# Substitutions in a minibinder against a Bacillota helix-turn-helix protein

The target is a helix-turn-helix, type 11 domain protein from Bacillota.

Target sequence: MLSKTSRQLAIFHIFLCSTVIEVADIKHFIKTSPKTILRDIKELKNAGLIDVKFSRKEKGYIHKDNGNHCPFSVPVFSDNKAKNMHLEKLIRLATIMIGLRYHTEKPYYEDDSENQETCSSWYKNKFPNVSSRTRQRDFEELKKIEYCVEYDLYDKYYLVSFPMGLDDFRI

Starting binder sequence: SKLKELFEKLSEVFEELAENPEKDPKELIEEAEEILEEILEEAEKNRIKPDSVIAWFKHQARRALRERRRRQ

Predicted complex (target, then binder):
């Protein structure tokens, strides 16, 4: 059973991987009620992490533009501090997910590539005031949805893995 | 499905890349990239973003090559 945060990030992952997203597809992987999924989608929209509309033609949510990588939209905060802290946590973790997916260190066959920013350096540049304890907790949370980072002491760079998407032929 | 079969074939190539030091890694990567082209042709039919598949592929290839180096 995923926590609220991990559940919402898993839904965000599904939106990152898919051109059309049906609630039934999300329910297949997340194992929660459609009502909860719809609420999570609304909260992801409020956090500025997705910009989607329901398409009757496609029978699912479609992206209003081509990319959800960056920049995210401006979040809609409320006067409830706990809800705002949750949205800030979602935004931070989603930003890390984008970094892990698209700002990886080196292409797989390019030994002499020019300086690519490492995952660790990227994180510190993006979140310079976040403690190392919070960074450790962030990566532990992301591991719950199979976003994994391993540091190789011998090769001295990071290995990143994440699920392909909704497809069950990988998981 | 055709997409599922393609991902299974790709998985087998990455496993061979990681585990079989006797085969030329360049040839296995070229085979993997040919399968990727087929996957990208099928992606739209299956509501999958091509950029997501490519990002995933790059990380899988890096992982397989690192595993290969660990086994020498």
């Amino acid at each position: 059973m995923l926590s609220k945060t991990s559940r919402q990030l898993a839904i965000f992952h599904i939106f990152l991987c898919s051109t059309v997203i049906e609630v039934a597809d999300i329910k297949h992987f997340i194992k929660t009620s459609p009502k909860t999924i719809l609420r999570d989608i609304k909260e992801l929209k409020n956090a500025g992490l997705i910009d989607v509309k329901f398409s009757r033609k496609e029978k699912g949510y479609i992206h209003k533009d081509n990319g959800n990588h960056c920049p995210f939209s401006v979040p809609v905060f409320s006067d409830n501090k706990a809800k705002n802290m949750h949205l800030e946590k979602l935004i931070r973790l989603a930003t890390i997910m984008i970094g892990l997916r698209y700002h990886t260190e080196k292409p797989y066959y390019e030994d002499d590539s020019e300086n690519q920013e490492t995952c660790s350096s990227w994180y510190k540049n993006k979140f310079p005031n976040v403690s190392s304890r919070t960074r450790q907790r962030d990566f532990e949370e992301l591991k719950k949805i199979e976003y994994c980072v391993e540091y190789d002491l011998y090769d001295k760079y990071y290995l990143v893995s994440f699920p392909m998407g909704l497809d069950d032929f990988r998981i | 499905s055709k997409l599922k079969e393609l991902f299974e074939k790709l998985s087998e190539v990455f496993e061979e890349l990681a585990e079989n030091p006797e085969k030329d890694p360049k040839e296995l990567i070229e085979e993997a990239e040919e399968i990727l082209e087929e996957i990208l042709e099928e992606a739209e039919k299956n509501r999958i973003k091509p950029d997501s598949v490519i990002a995933w592929f790059k990380h899988q290839a890096r992982r397989a090559l690192r595993e290969r180096r660990r086994r020498q």

All structures here are computer models, and the effects on binding are predicted from them rather than measured.

## Design 1: I48V + K58R + A61L

In the starting binder, the first baseline, loop residue I48 rests against target M164, while K58 and A61 in helix 3 lie against target Y108. The substitutions are predicted to impair binding and are dropped.

V48 only grazes target C17 and T19, and R58 and L61 find no lasting partner. Binder E33 and F57 also lose target Y108. These uncompensated losses may explain the result, although no single substitution can be blamed.

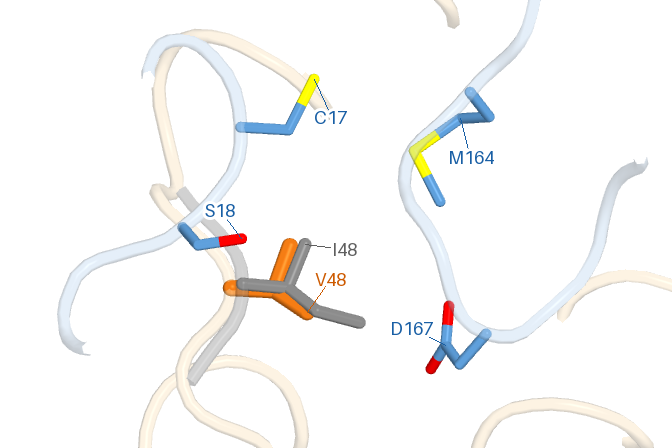
Binder I48V, with the old side chain in gray, the new one in orange, and target C17, S18, M164 and D167 in blue. In every panel, a dashed line is a polar contact in that particular model; the text goes by what most predictions agree on, which may be fewer bonds.

## Design 2: I48V + F57Y + R66A

Binder I48 touches target M164; in helix 3, F57 meets target Y108 and R66 meets target L159. This design is predicted to bind better and becomes the baseline.

A66 still reaches target L159, suggesting that a methyl group suffices there, and binder R63 now lies against target S161. V48 makes only glancing contacts, and Y57 has no stable ones. Contacts with target Y108 are again lost, so their loss alone is unlikely to explain design 1. I48V, common to both designs, cannot by itself account for the difference.

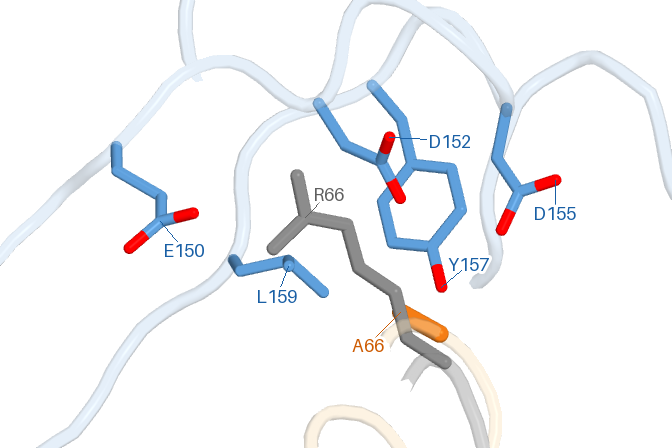
Binder R66A with target E150, D152, D155, Y157 and L159.

## Design 3: R63P + R69L + R70I

All three arginines belong to binder helix 3. R63 touches target S161, R69 lies against target Y154 and forms a salt bridge with D155, and R70 pairs with target E150 and D152. Replacing them is predicted to be strongly deleterious, and the baseline stands.

The binder shifts: P63 scarcely reaches target L159, A66 leaves it, and L69 and I70 disengage. Proline probably distorts the helix, and hydrophobic side chains cannot replace salt bridges to an acidic surface.

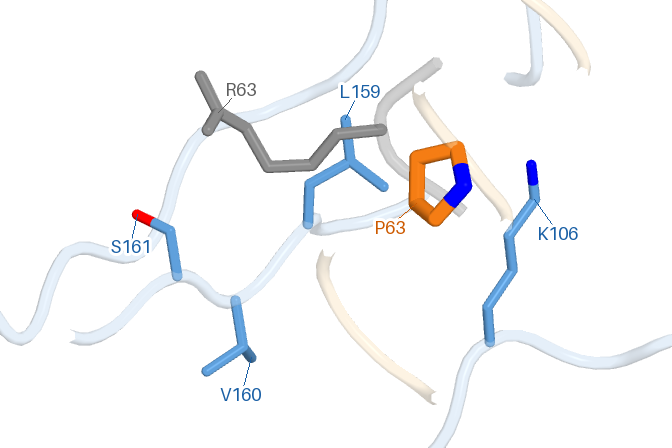
Binder R63P with target K106, L159, V160 and S161.

## Design 4: K49W + D51L + W56V

Binder loop residue K49 makes a backbone hydrogen bond with target C17, touches S18 and T19, and bonds to target H63. In helix 3, D51 grazes target Y102, while W56 lies against target F162 and M164 and bonds to the F162 backbone. The design is far inferior by the score and is discarded.

The binder cannot be placed reliably, so its new contacts are unknown. Losing the large indole at position 56 is a plausible cause, as is crowding the loop with tryptophan.

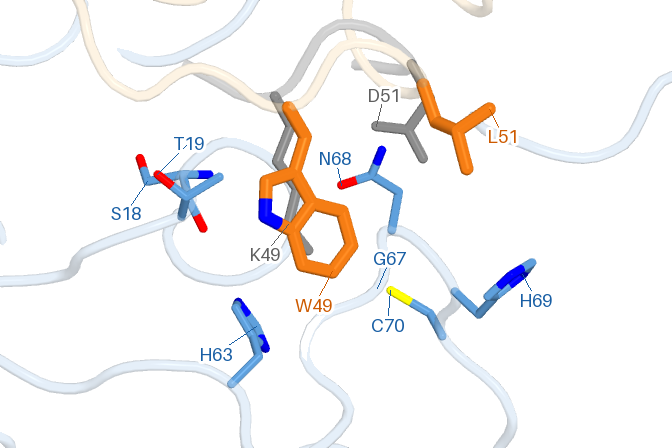
Binder K49W + D51L with target S18, T19, H63 and H69.

## Design 5: K49N + R63I + R70K

Binder K49 lies along target C17 to T19 and bonds to H63. In helix 3, R63 touches target S161, and R70 pairs with target E150 and D152. Together the substitutions are predicted to stabilize the complex, and all three enter the baseline.

N49 keeps the backbone bond to target C17 and loses H63, but adds a hydrogen bond to the target L16 backbone. I63 retains target S161, whereas K70 only brushes target D152. A short amide may suit the target's exposed backbone, although its contribution is not isolated. The salt bridges at position 70 appear dispensable.

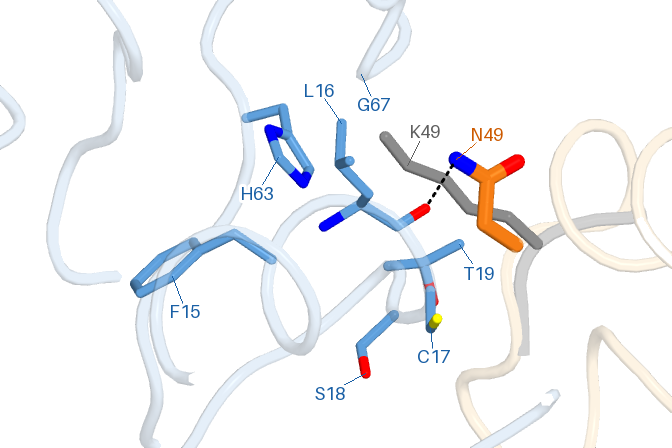
Binder K49N with target L16, C17, S18, T19 and H63.

## Design 6: D51G + H59Y + K70N

In binder helix 3, H59 hydrogen-bonds to the backbone of target L100 and R101 and rests on V160 and F162. Binder D51 and K70 lightly touch target Y102 and D152, respectively. This combination is predicted to bind much worse and is not kept.

Y59 bonds to the target V160 backbone instead, and the binder moves. V53 loses target M164, W56 its bond to target F162, and A66 target L159. Tyrosine may be too long for the histidine site, and glycine may loosen the helix.

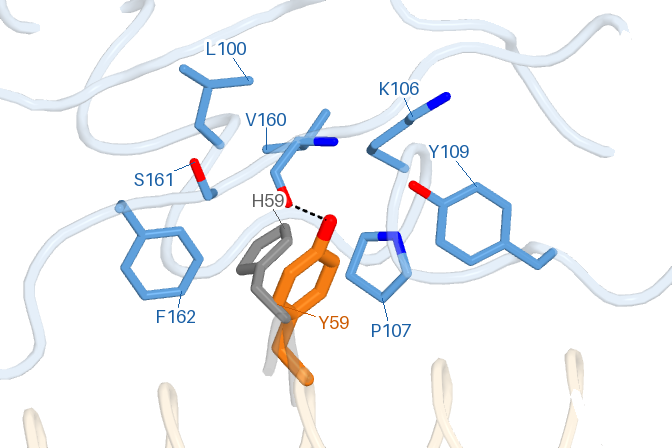
Binder H59Y with target L100, V160, S161 and F162.

## Design 7: L3R + F7I + D51E

In binder helix 1, L3 has no regular partner and F7 lies against target M164; D51 in helix 3 grazes target Y102. The substitutions are predicted to be deleterious, leaving the baseline unchanged.

R3 gains a salt bridge with target D167, and binder R3, I7 and I39 all touch target M164. E51 stays peripheral. These added contacts do not explain the decline; altered packing within the binder is one possibility.

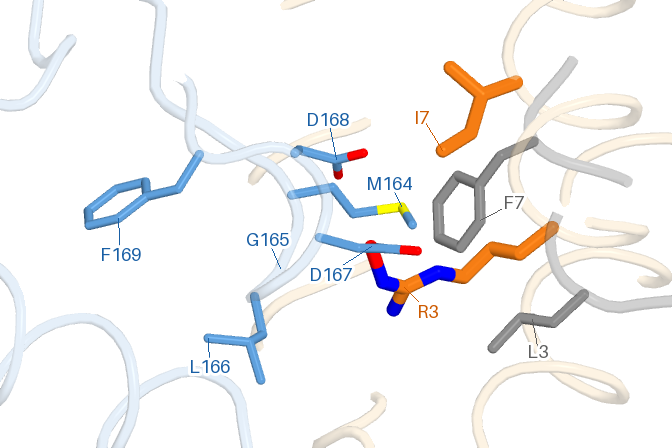
Binder L3R + F7I with target M164, D167 and D168.

## Design 8: R47H + L65E + R69E

Binder loop residue R47 bonds through its backbone to target T19, touches V20, and forms salt bridges with target E22 and E58. In helix 3, L65 grazes target Y109, and R69 engages target Y154, D155 and Y157. The design is predicted to destabilize the complex greatly and is set aside.

H47 keeps target T19 and V20 but loses the glutamates. The binder shifts, and neither E65 nor E69 holds a contact. The likely cost is electrostatic, since positive charge disappears opposite both acidic patches.

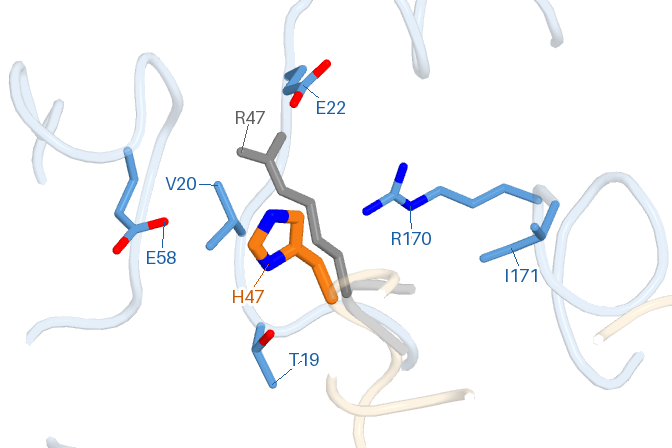
Binder R47H with target T19, V20, E22 and E58.

## Design 9: I29P + Y57W + L65K

Binder I29 in helix 2 and Y57 in helix 3 have no persistent target contacts in the baseline, and L65 only brushes target Y109. By the score, the new design is far inferior, so the baseline is retained.

P29 now touches target Y108 and Y109, K65 reaches target Y108, and W57 grazes target Y109. The contacts offer no clear explanation. Proline lacks the amide hydrogen needed for helical bonding and may weaken helix 2.

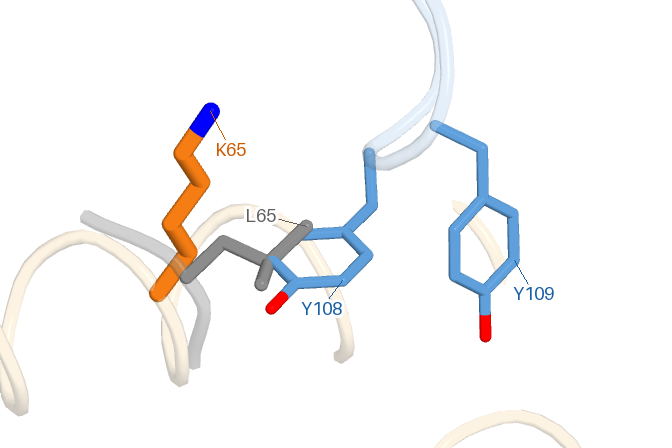
Binder L65K with target Y108 and Y109.

## Design 10: R47A + V48W + H59Y

In the binder loop, R47 pairs with target E22 and E58, and V48 sits loosely by target C17 to T19 and M164. Binder H59 bonds to the backbone of target L100 and R101. The substitutions are predicted to impair binding severely and are dropped.

No dependable binding orientation emerges. Alanine cannot form salt bridges, tryptophan may crowd the loop, and H59Y also accompanies the decline in design 6, so several anchors may fail together.

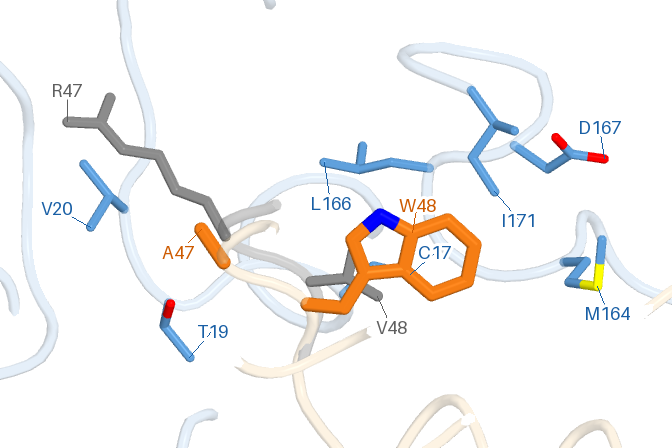
Binder R47A + V48W with target C17, T19, V20 and M164.

## Design 11: W56M + H59F + R62W

These residues line one face of binder helix 3. W56 covers target F162 and M164, H59 bonds to target L100 and R101, and R62 lies along target E105, K106 and Y157. Much worse binding is predicted, and the baseline stays.

In the displaced binder, M56 keeps only target M164 and F59 only target V160, while W62 meets target Y108 and Y157. Neither M56 nor F59 has a side chain that donates hydrogen bonds, which suggests that hydrophobicity alone does not satisfy this surface.

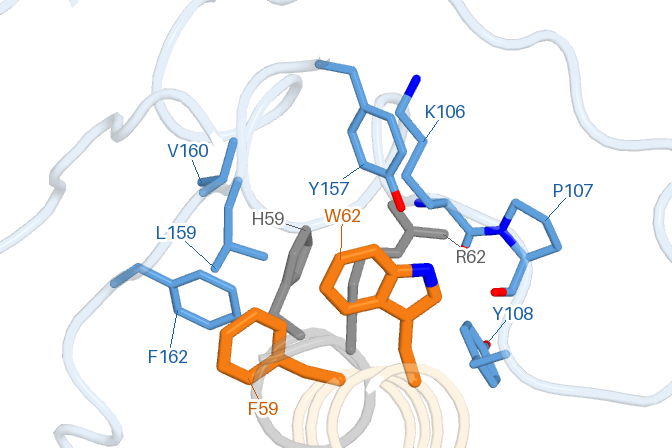
Binder H59F + R62W with target Y108, Y157, V160 and F162.

## Design 12: F7I + A55E + R69E

Binder F7 touches target M164. In helix 3, A55 rests on target Y102, and R69 pairs with target D155 near Y154 and Y157. The set is predicted to be highly deleterious and is not adopted.

I7 and E55 keep their partners, but E69 disengages. Binder W56 and H59 lose their bonds to target F162 and L100, respectively. Repulsion from target D155 is a likely contributor, and a charge against target Y102 may also be costly.

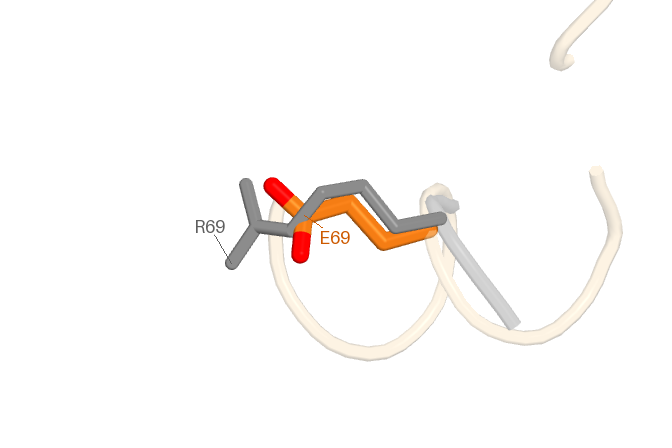
Binder R69E, with the old binder laid onto the new pose and no target residue near enough to draw.

## Design 13: E44D + Y57F + R62Q

Binder E44 in helix 2 and Y57 in helix 3 lack stable target contacts, while R62 lies along target E105, K106 and Y157. The substitutions are predicted to be neutral, and the baseline is kept.

Q62 hydrogen-bonds to target Y157 and the K106 backbone. Binder F57 and K58 touch target Y108, and D44 remains free. Glutamine's polar contacts may compensate for the lost arginine, so position 62 does not appear to require a charge.

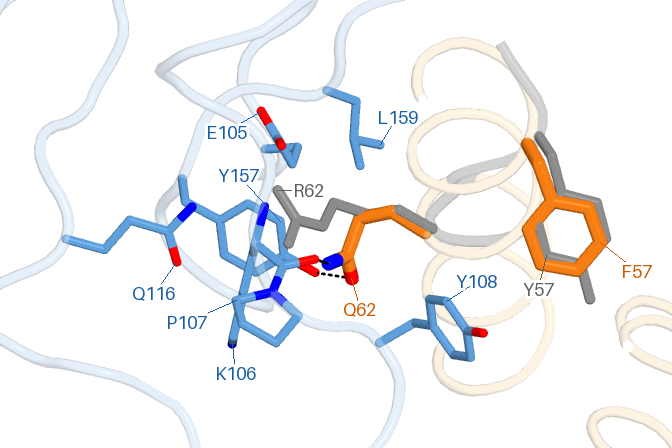
Binder Y57F + R62Q with target E105, K106, Y108 and Y157.

## Design 14: N49D + K58R + R62K

Binder N49 bonds to the backbone of target L16 and C17. In helix 3, K58 has no lasting partner, and R62 touches target E105, K106 and Y157. Predicted binding is essentially unchanged, and the substitutions are not carried forward.

D49 keeps the bond to target C17 but loses that to L16, which binder S52 now supplies. K62 bonds to the target E105 backbone, R58 stays unengaged, and binder R69 gains target Y109. The gains and losses seem to balance.

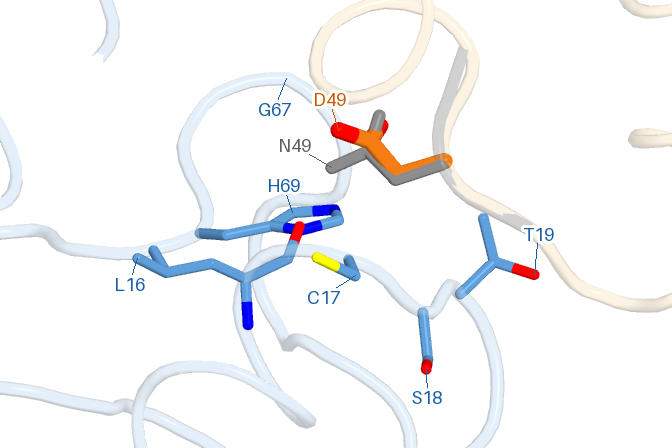
Binder N49D with target L16, C17, S18 and H69.

## Design 15: N46M + S52Y + R62N

Binder N46 ends helix 2 without a regular target contact. In helix 3, S52 hydrogen-bonds to target R101, and R62 lies against target E105, K106 and Y157. This design is predicted to bind far worse and is discarded.

Y52 spreads across target H13, C17, R101 and F162 to M164; N62 bonds to the target Y108 backbone, and M46 remains free. However, binder H59 exchanges its bonds to target L100 and R101 for V160, and A66 loses target L159. The bulky tyrosine may gain its contacts at the expense of the rest of the helix.

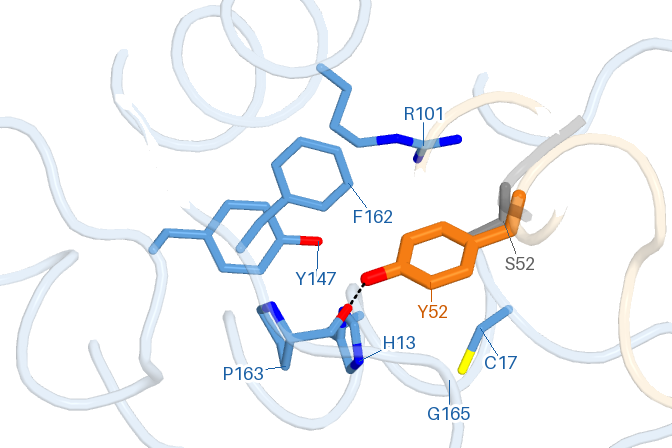
Binder S52Y with target H13, C17, R101, F162 and P163.

## Design 16: R62F + R69E + K70R

Along binder helix 3, R62 touches target E105, K106 and Y157, R69 pairs with target D155, and K70 grazes target D152. The substitutions are predicted to destabilize the complex markedly, so the baseline holds.

The binder moves, F62 meets target Y109, and E69 loses contact. R70 takes over the salt bridge with target D155, but W56 loses its bond to target F162. A neighboring positive charge apparently cannot rescue this combination.

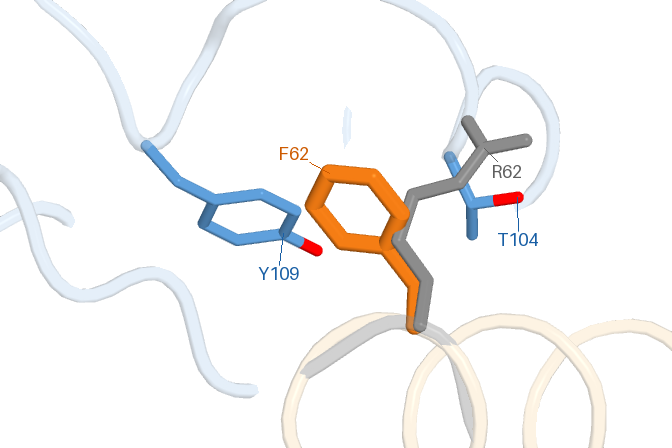
Binder R62F with target T104 and Y109, the old binder laid onto the new pose.

## Design 17: K4N + R47I + V53L

Binder K4 in helix 1 brushes target D168, loop residue R47 pairs with target E22 and E58, and V53 in helix 3 touches target M164. The result is far inferior by the score and is not kept.

I47 preserves the backbone bond to target T19 and contact with V20, but the salt bridges vanish. L53 still meets target M164, and N4 is unengaged. As in design 8, lost charge at position 47 is a likely cause.

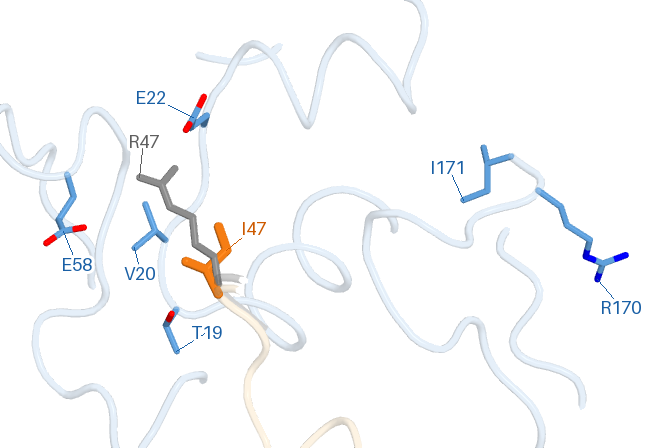
Binder R47I with target T19, V20, E22 and E58.

## Design 18: Y57W + K58I + A66I

In binder helix 3, Y57 and K58 make no sustained target contact, and A66 sits against target L159. The substitutions are predicted to impair binding greatly and are dropped.

W57 and I58 find no partners, while I66 moves to target Y109 as the binder shifts. Binder H59 trades its bonds to target L100 and R101 for V160. Size alone is an unlikely explanation, because the original R66 also reaches target L159; isoleucine's branching near the backbone may fit poorly, or the other substitutions may disturb the helix.

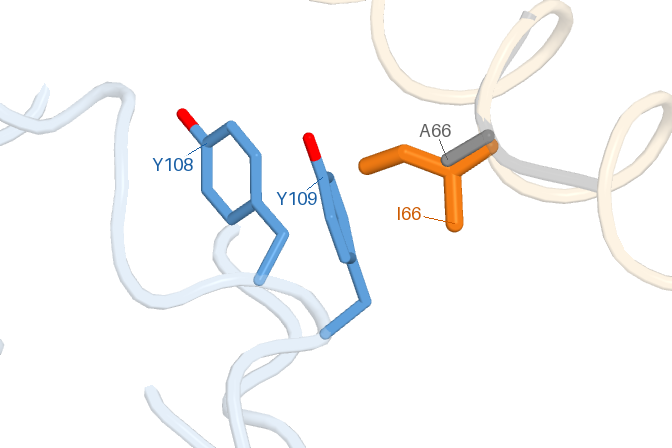
Binder A66I with target Y108 and Y109, the old binder laid onto the new pose.

## The design carrying I48V + K49N + F57Y + R63I + R66A + R70K

Design 5, which includes the substitutions of design 2, is the best overall. It is predicted to bind far better than the starting binder, and its interface is modelled with confidence.

Final binder sequence: SKLKELFEKLSEVFEELAENPEKDPKELIEEAEEILEEILEEAEKNRVNPDSVIAWYKHQARIALAERRKRQ

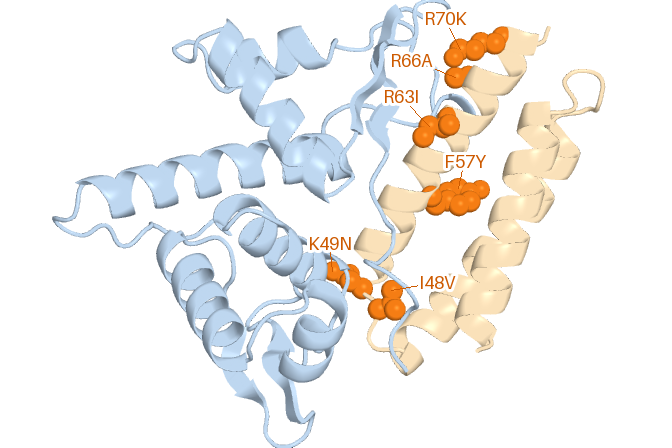
The whole final complex, with the target in pale blue, the binder in pale orange, and side chains that differ from the start as orange spheres.

## What this target wants from a binder

The predictions favor an interface carried by helix 3 and the preceding loop, although grouped substitutions make each positional preference an inference. At the center, they favor rings that both pack and hydrogen-bond: binder W56 against target F162 and M164, and H59 against target V160 and F162 while bonding to the L100 and R101 backbone. Binder F7 and V53 add hydrophobic cover for target M164.

On either side, the predictions favor arginine: binder R47 opposite target E22 and E58, and R69 opposite target D155. Every design that replaces R47, W56, H59 or R69 is predicted to bind far worse.

Small side chains appear to suit binder positions 52, 55 and 66, facing target R101, Y102 and L159. Short polar residues, asparagine or aspartate, fit position 49, and isoleucine fits 63. Position 62 accepts the long polar side chains of arginine, lysine or glutamine.

The predictions disfavor designs with proline within helices, glutamate at binder position 69, tyrosine or phenylalanine at 59, or bulky aromatics at 48, 49, 52 and 62. Extra contacts bring no predicted benefit when they displace the central hydrogen bonds.